# A minibinder against a winged helix-turn-helix protein

The starting design was a 91-residue minibinder that laid helices 1 and 3 against its target, a winged helix-turn-helix domain-containing protein from Gammaproteobacteria.

Target: AGRSRAVPAHQLRGRRRLTRKEYAVLAALARHLGRVVTQQQLLKDIWGPTHVEDTHYLRVVVGHLRQKLGDDPASPRFLVTEAGVGYRLRDS

Starting design: MKKKYDSYVARFMLLMRDEFPSEEKLEKLIELFANIDKKSKLYRELFHSLFEFFFELLKISDNVKDPKERNELHLKKINEFIKFVEEKAAQ

On binder helix 1, Y8, F12 and L15 covered a hydrophobic patch including target L18, L69 and F78, while binder R11 hydrogen-bonded to the target backbone. On helix 3, F51, F54, F55 and L58 surrounded target Y23, and binder D62 paired with target R20.

All structures and binding changes here were predicted computationally, not measured. Each round altered the working design, the best variant so far.

## Along the two contact helices

Round 1 tried Y8P/H48V, which was predicted to be harmless, leaving the working design unchanged. Binder Y8 had packed against target L69, F78 and L89, whereas proline kept only F78. Valine at 48 only grazed target R31, where histidine had rested. The binder shifted, perhaps compensating for the lost packing.

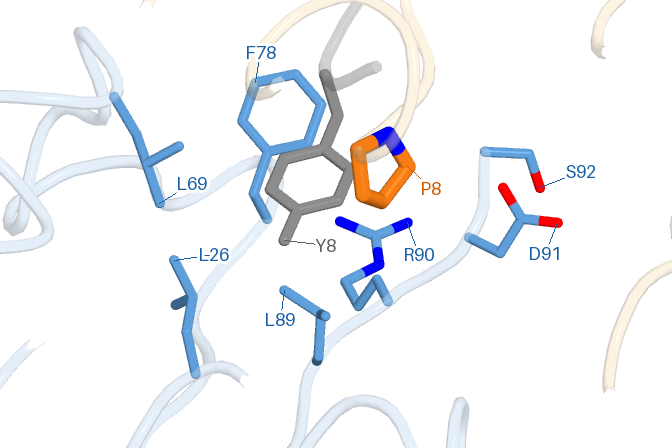
Y8P near target L69, F78 and L89, with the old side chain gray, the new one orange and target residues blue. Dashes in these pictures mark polar contacts in a single prediction; the text counts only contacts that most of the models share.

In round 2, D18E/E23R made no predicted difference and was set aside. Binder position 18 stayed at the fringe of target R17, and position 23 lost its faint contact with target A9 and R13. Neither apparently had much to lose.

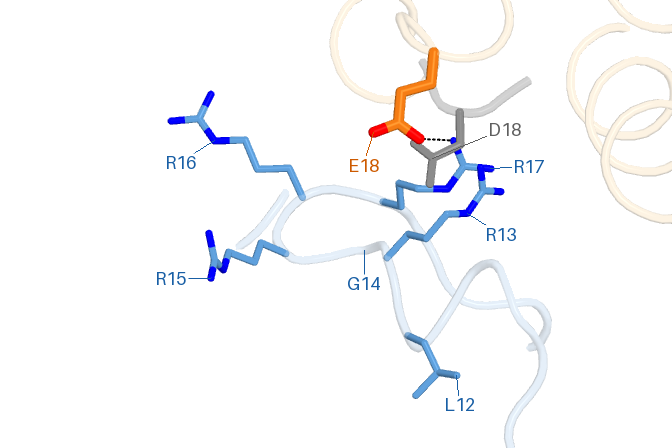
D18E beside target R16 and R17.

L15H/E19L, in round 3, was predicted to be harmful and was dropped. Binder L15 had lain against target L18 and K68, while binder E19 had no stable partner. The variant could not be placed reliably. A polar histidine may suit that hydrophobic contact poorly, but the swaps were not separated.

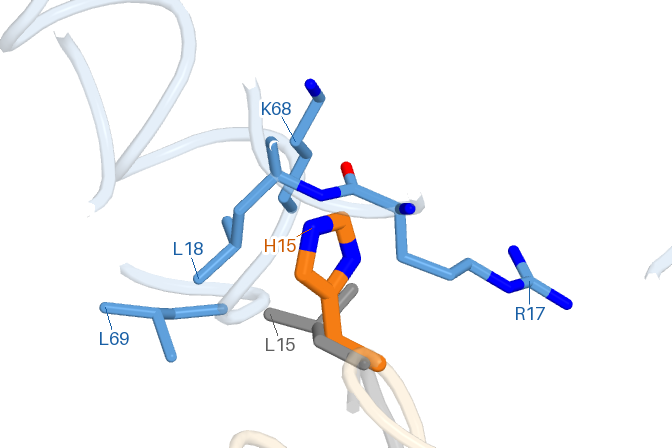
L15H laid onto the earlier pose, near target L18, K68 and L69.

Round 4 brought F12I/H48W, computed to be harmless but not kept. Isoleucine retained target L26 and gave up the phenylalanine's contacts with target L18 and Y23. Tryptophan at 48 reached target A30 as well as R31, possibly offsetting both this and the loss of binder D62's salt bridge in the shifted pose.

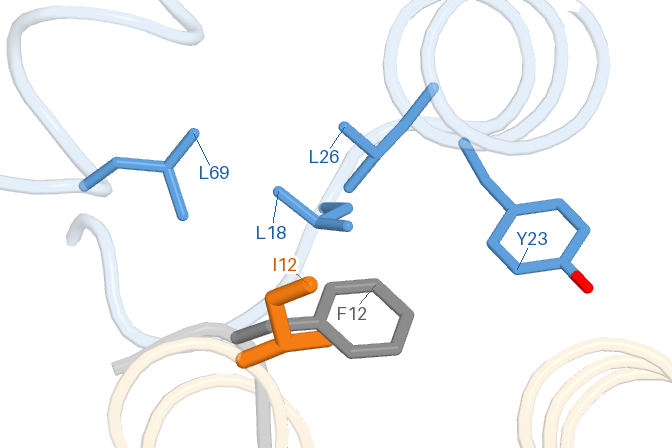
F12I among target L18, Y23 and L26.

## Helix 3 facing target Y23, R31 and R20

For round 5, E52D/F55D was predicted to be strongly helpful and became the working design. Binder E52 had only brushed target R31; now both aspartates formed salt bridges with it. Position 55 kept its backbone hydrogen bond with target Y23 and traded ring packing for another hydrogen bond. Carboxylates plausibly suit a spot offering both an arginine's charge and a tyrosine's hydroxyl, though the credit belongs to the pair.

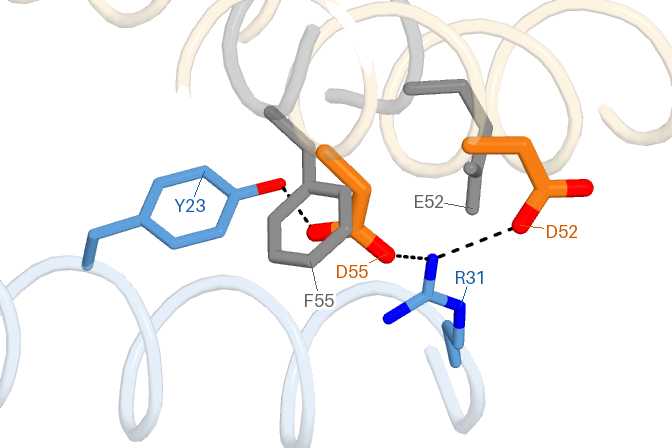
F55D and E52D with target Y23 and R31.

Round 6 tested D55I/D62Y, predicted to be very harmful and discarded. The swaps removed the carboxylates that had engaged target Y23 and R31 from position 55 and target R20 from position 62. No dependable pose emerged, so lost charge pairing is a likely explanation only.

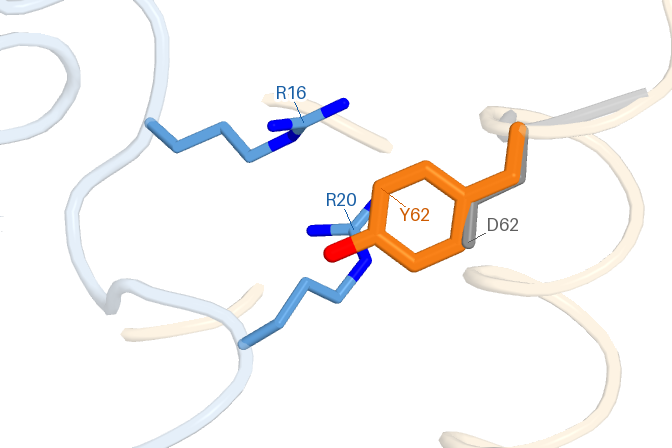
D62Y overlaid on the earlier pose, beside target R16 and R20.

## Helix 1 and its surroundings

With Y8N/M16E in round 7, the predicted effect was harmful, and the working design stood. Asparagine kept the tyrosine's contacts with target F78 and the R90 backbone and added target L89. Binder M16 had touched target Y23, whereas glutamate lay against target L18. A charge beside leucine may have been costly, but the contacts show no clear cause.

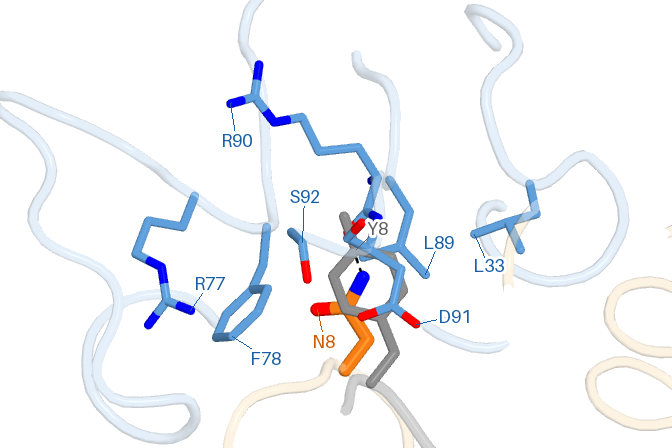
Y8N near target F78, L89 and R90.

R17Y/F47V followed in round 8, was predicted to be highly helpful, and was carried forward. Binder R17 had pressed against the target's own R17; the neutral tyrosine hardly touched it. Binder F47 had packed against target A30 and L33, while valine only skimmed A30. Relief of charge repulsion, a smaller side chain letting the binder resettle, or both could explain the gain.

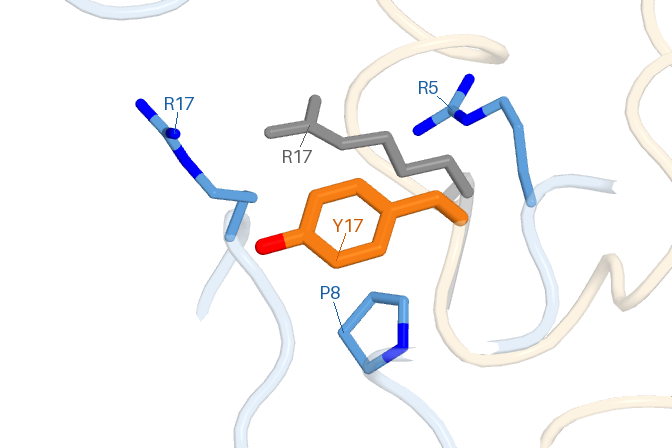
R17Y near target R5, P8 and R17, with the old binder laid onto the new pose.

Round 9 introduced R11H/F54Y, predicted to be severely harmful and rejected. Binder R11 had hydrogen-bonded to the backbone of target L69 and lain along target L69 and F78, while binder F54 touched target Y23. The variant's placement was uncertain. Histidine may lack the reach of arginine, although this round alone could not assign blame.

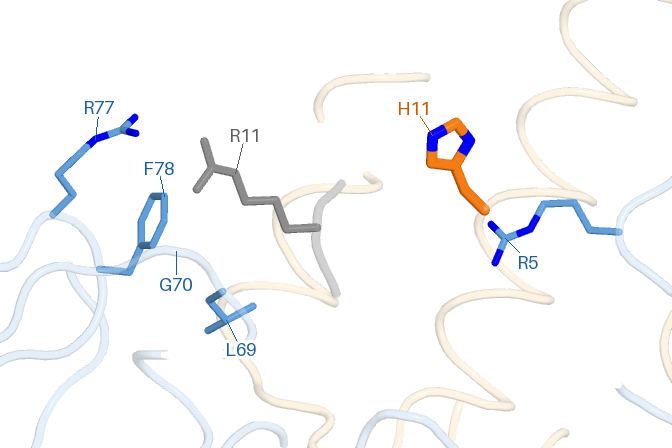
R11H superimposed on the earlier pose, near target L69, G70, R77 and F78.

## The binder's loop and helix 2

In round 10, F20V/L26M was computed to be harmful and was not retained. Neither binder position held a lasting target contact before or after, so direct contacts do not explain the result. The pose moved, perhaps through altered packing within the binder.

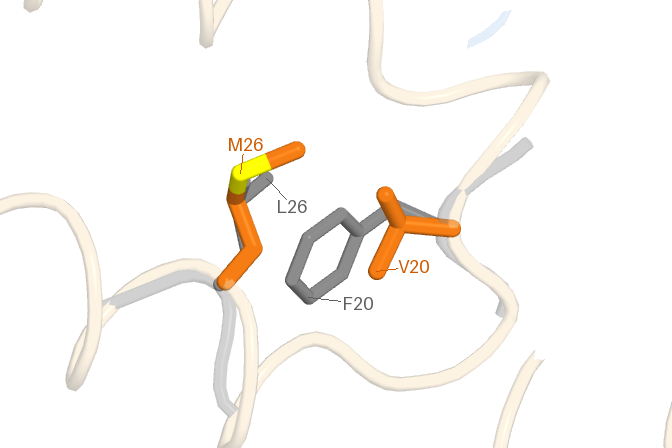
F20V and L26M, with the old binder laid onto the new pose and no target residue close enough to draw.

## The hydrophobic face across helices 1 and 3

Round 11 paired R11K/F51V, a harmless change by prediction that was not adopted. Lysine kept the packing against target L69 and F78, losing both the backbone hydrogen bond and the close approach to positively charged target R77; these effects may have cancelled. Valine at 51 gave up packing with target Y23, L26 and A30, but kept A27 and reached R31.

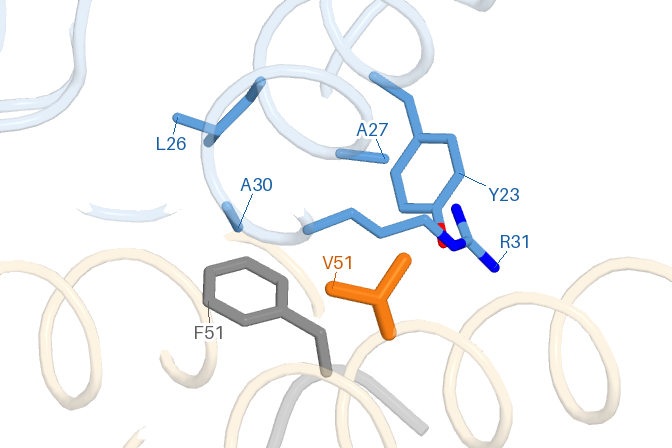
F51V facing target Y23, L26, A27, A30 and R31.

The prediction for L15Y/F51A, round 12, was neutral, so the working design stayed. Tyrosine kept the leucine's partners, added target R15 and R16, and hydrogen-bonded to the backbone of target K68. Alanine at 51 packed only against target A27 and R31. Gains on one helix may have balanced losses on the other.

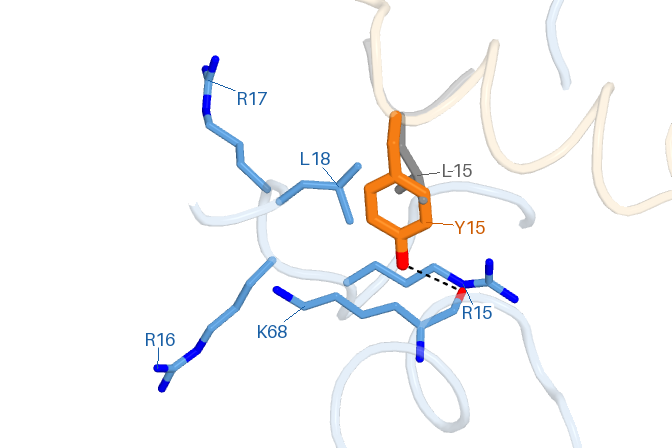
L15Y near target R15 to L18 and K68, with the old binder laid onto the new pose.

Y8I/F12S, in round 13, was predicted to be helpful and entered the working design. Isoleucine kept target F78 and L89, exchanged target L33 for L69, and gained packing and a backbone hydrogen bond with target D91. Serine surrendered the phenylalanine's packing against target L18, Y23 and L26. As the binder shifted, its L15, E23 and K38 reached target L69, A6 and D91, respectively. The smaller pair may have allowed a better overall fit.

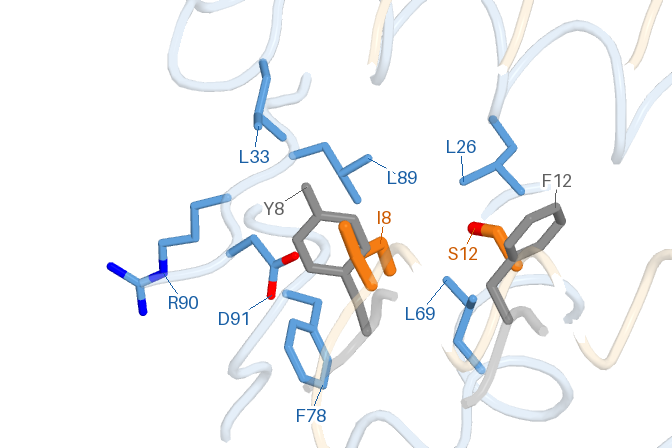
Y8I and F12S among target L26, L69, F78, L89 and D91.

Round 14 tried S12F/F51V, which was predicted to be harmless and was left aside. The restored phenylalanine spread over target L18, Y23, L26, A27 and A30, while position 51 let go of target Y23 and L26. One ring seemingly covered ground the other had vacated.

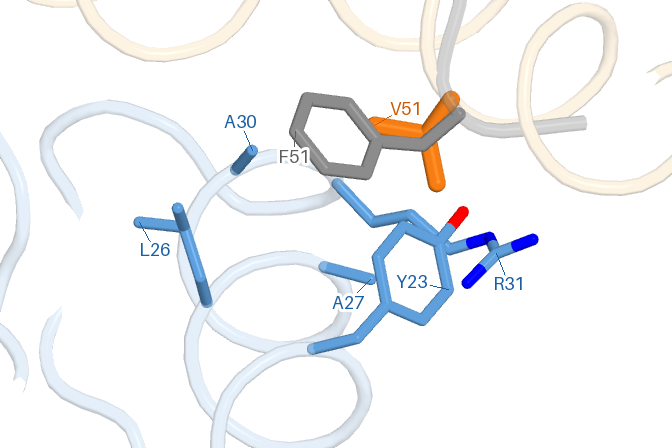
F51V beside target Y23, L26, A27, A30 and R31.

## Around target R17, R31 and Y23

No predicted change came from D18Y/H48T in round 15, and it was not kept. Tyrosine still lay against target R17 but lost the aspartate's salt bridge. Threonine lost the histidine's hydrogen bond to the backbone of target R31. New salt bridges, from binder E23 to target R13 and binder K38 to target D91, may have compensated.

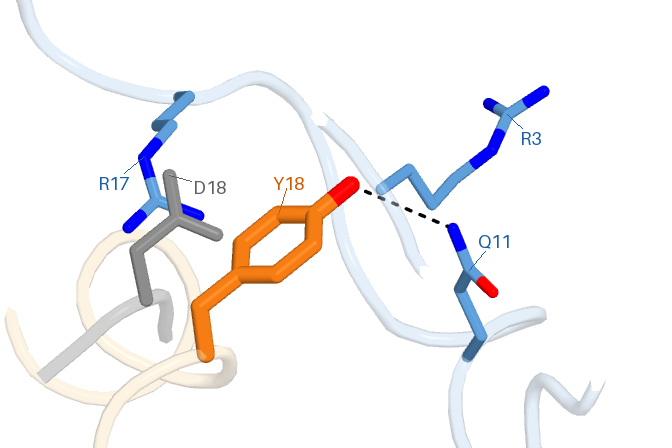
D18Y near target R3, Q11 and R17.

In round 16, F54Y/L58F was predicted to be harmless, and the working design remained. Both binder positions rested against target Y23 before and after, suggesting room for larger side chains. This tolerance of F54Y points toward R11H as the trouble in round 9, though the backgrounds differed.

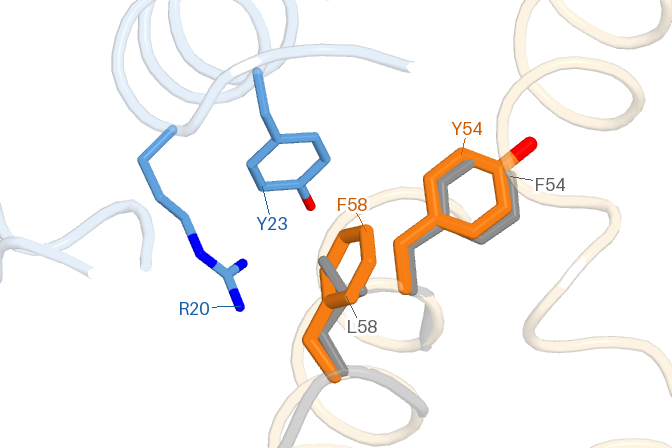
L58F and F54Y near target R20 and Y23, with the old binder laid onto the new pose.

## The whole interface

The best design came from round 13. It carried Y8I/F12S/R17Y/F47V/E52D/F55D and was predicted to bind far better than the start, with a confidently modelled interface.

Final design: MKKKYDSIVARSMLLMYDEFPSEEKLEKLIELFANIDKKSKLYRELVHSLFDFFDELLKISDNVKDPKERNELHLKKINEFIKFVEEKAAQ

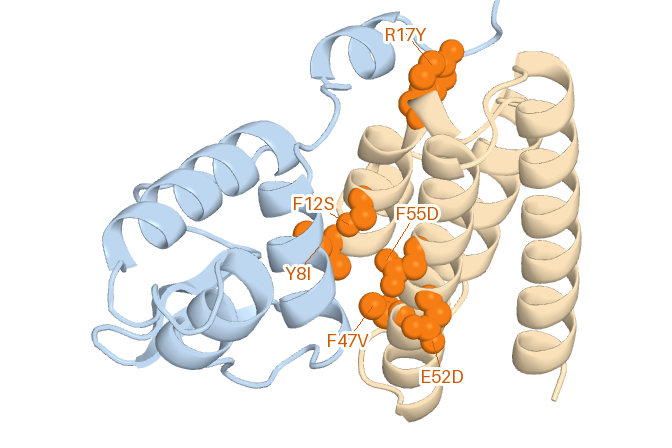
The final complex, target pale blue and binder pale orange, with side chains that differ from the start as orange spheres.

The predictions favored a hydrophobic center bordered by acidic side chains. In the center, binder I8 and L15 supplied aliphatic packing across target L18, L69, F78 and L89, alongside a long side chain at 11, arginine or lysine. Binder F51, F54 and L58 covered target Y23. Large rings were not needed everywhere, since positions 12, 47 and 51 each accepted smaller residues in paired swaps.

At the border, the favored arrangement set binder D52 and D55 against target R31, with D55 also hydrogen-bonding to target Y23, and binder D62 against target R20. Position 17 was neutral where it faced target R17. Although every swap was tested with a partner, the predictions argue against removing the acids at 55 and 62 together, placing histidine at 11 or 15, combining a polar residue at 8 with an acid at 16, or disturbing binder F20 and L26 away from the interface.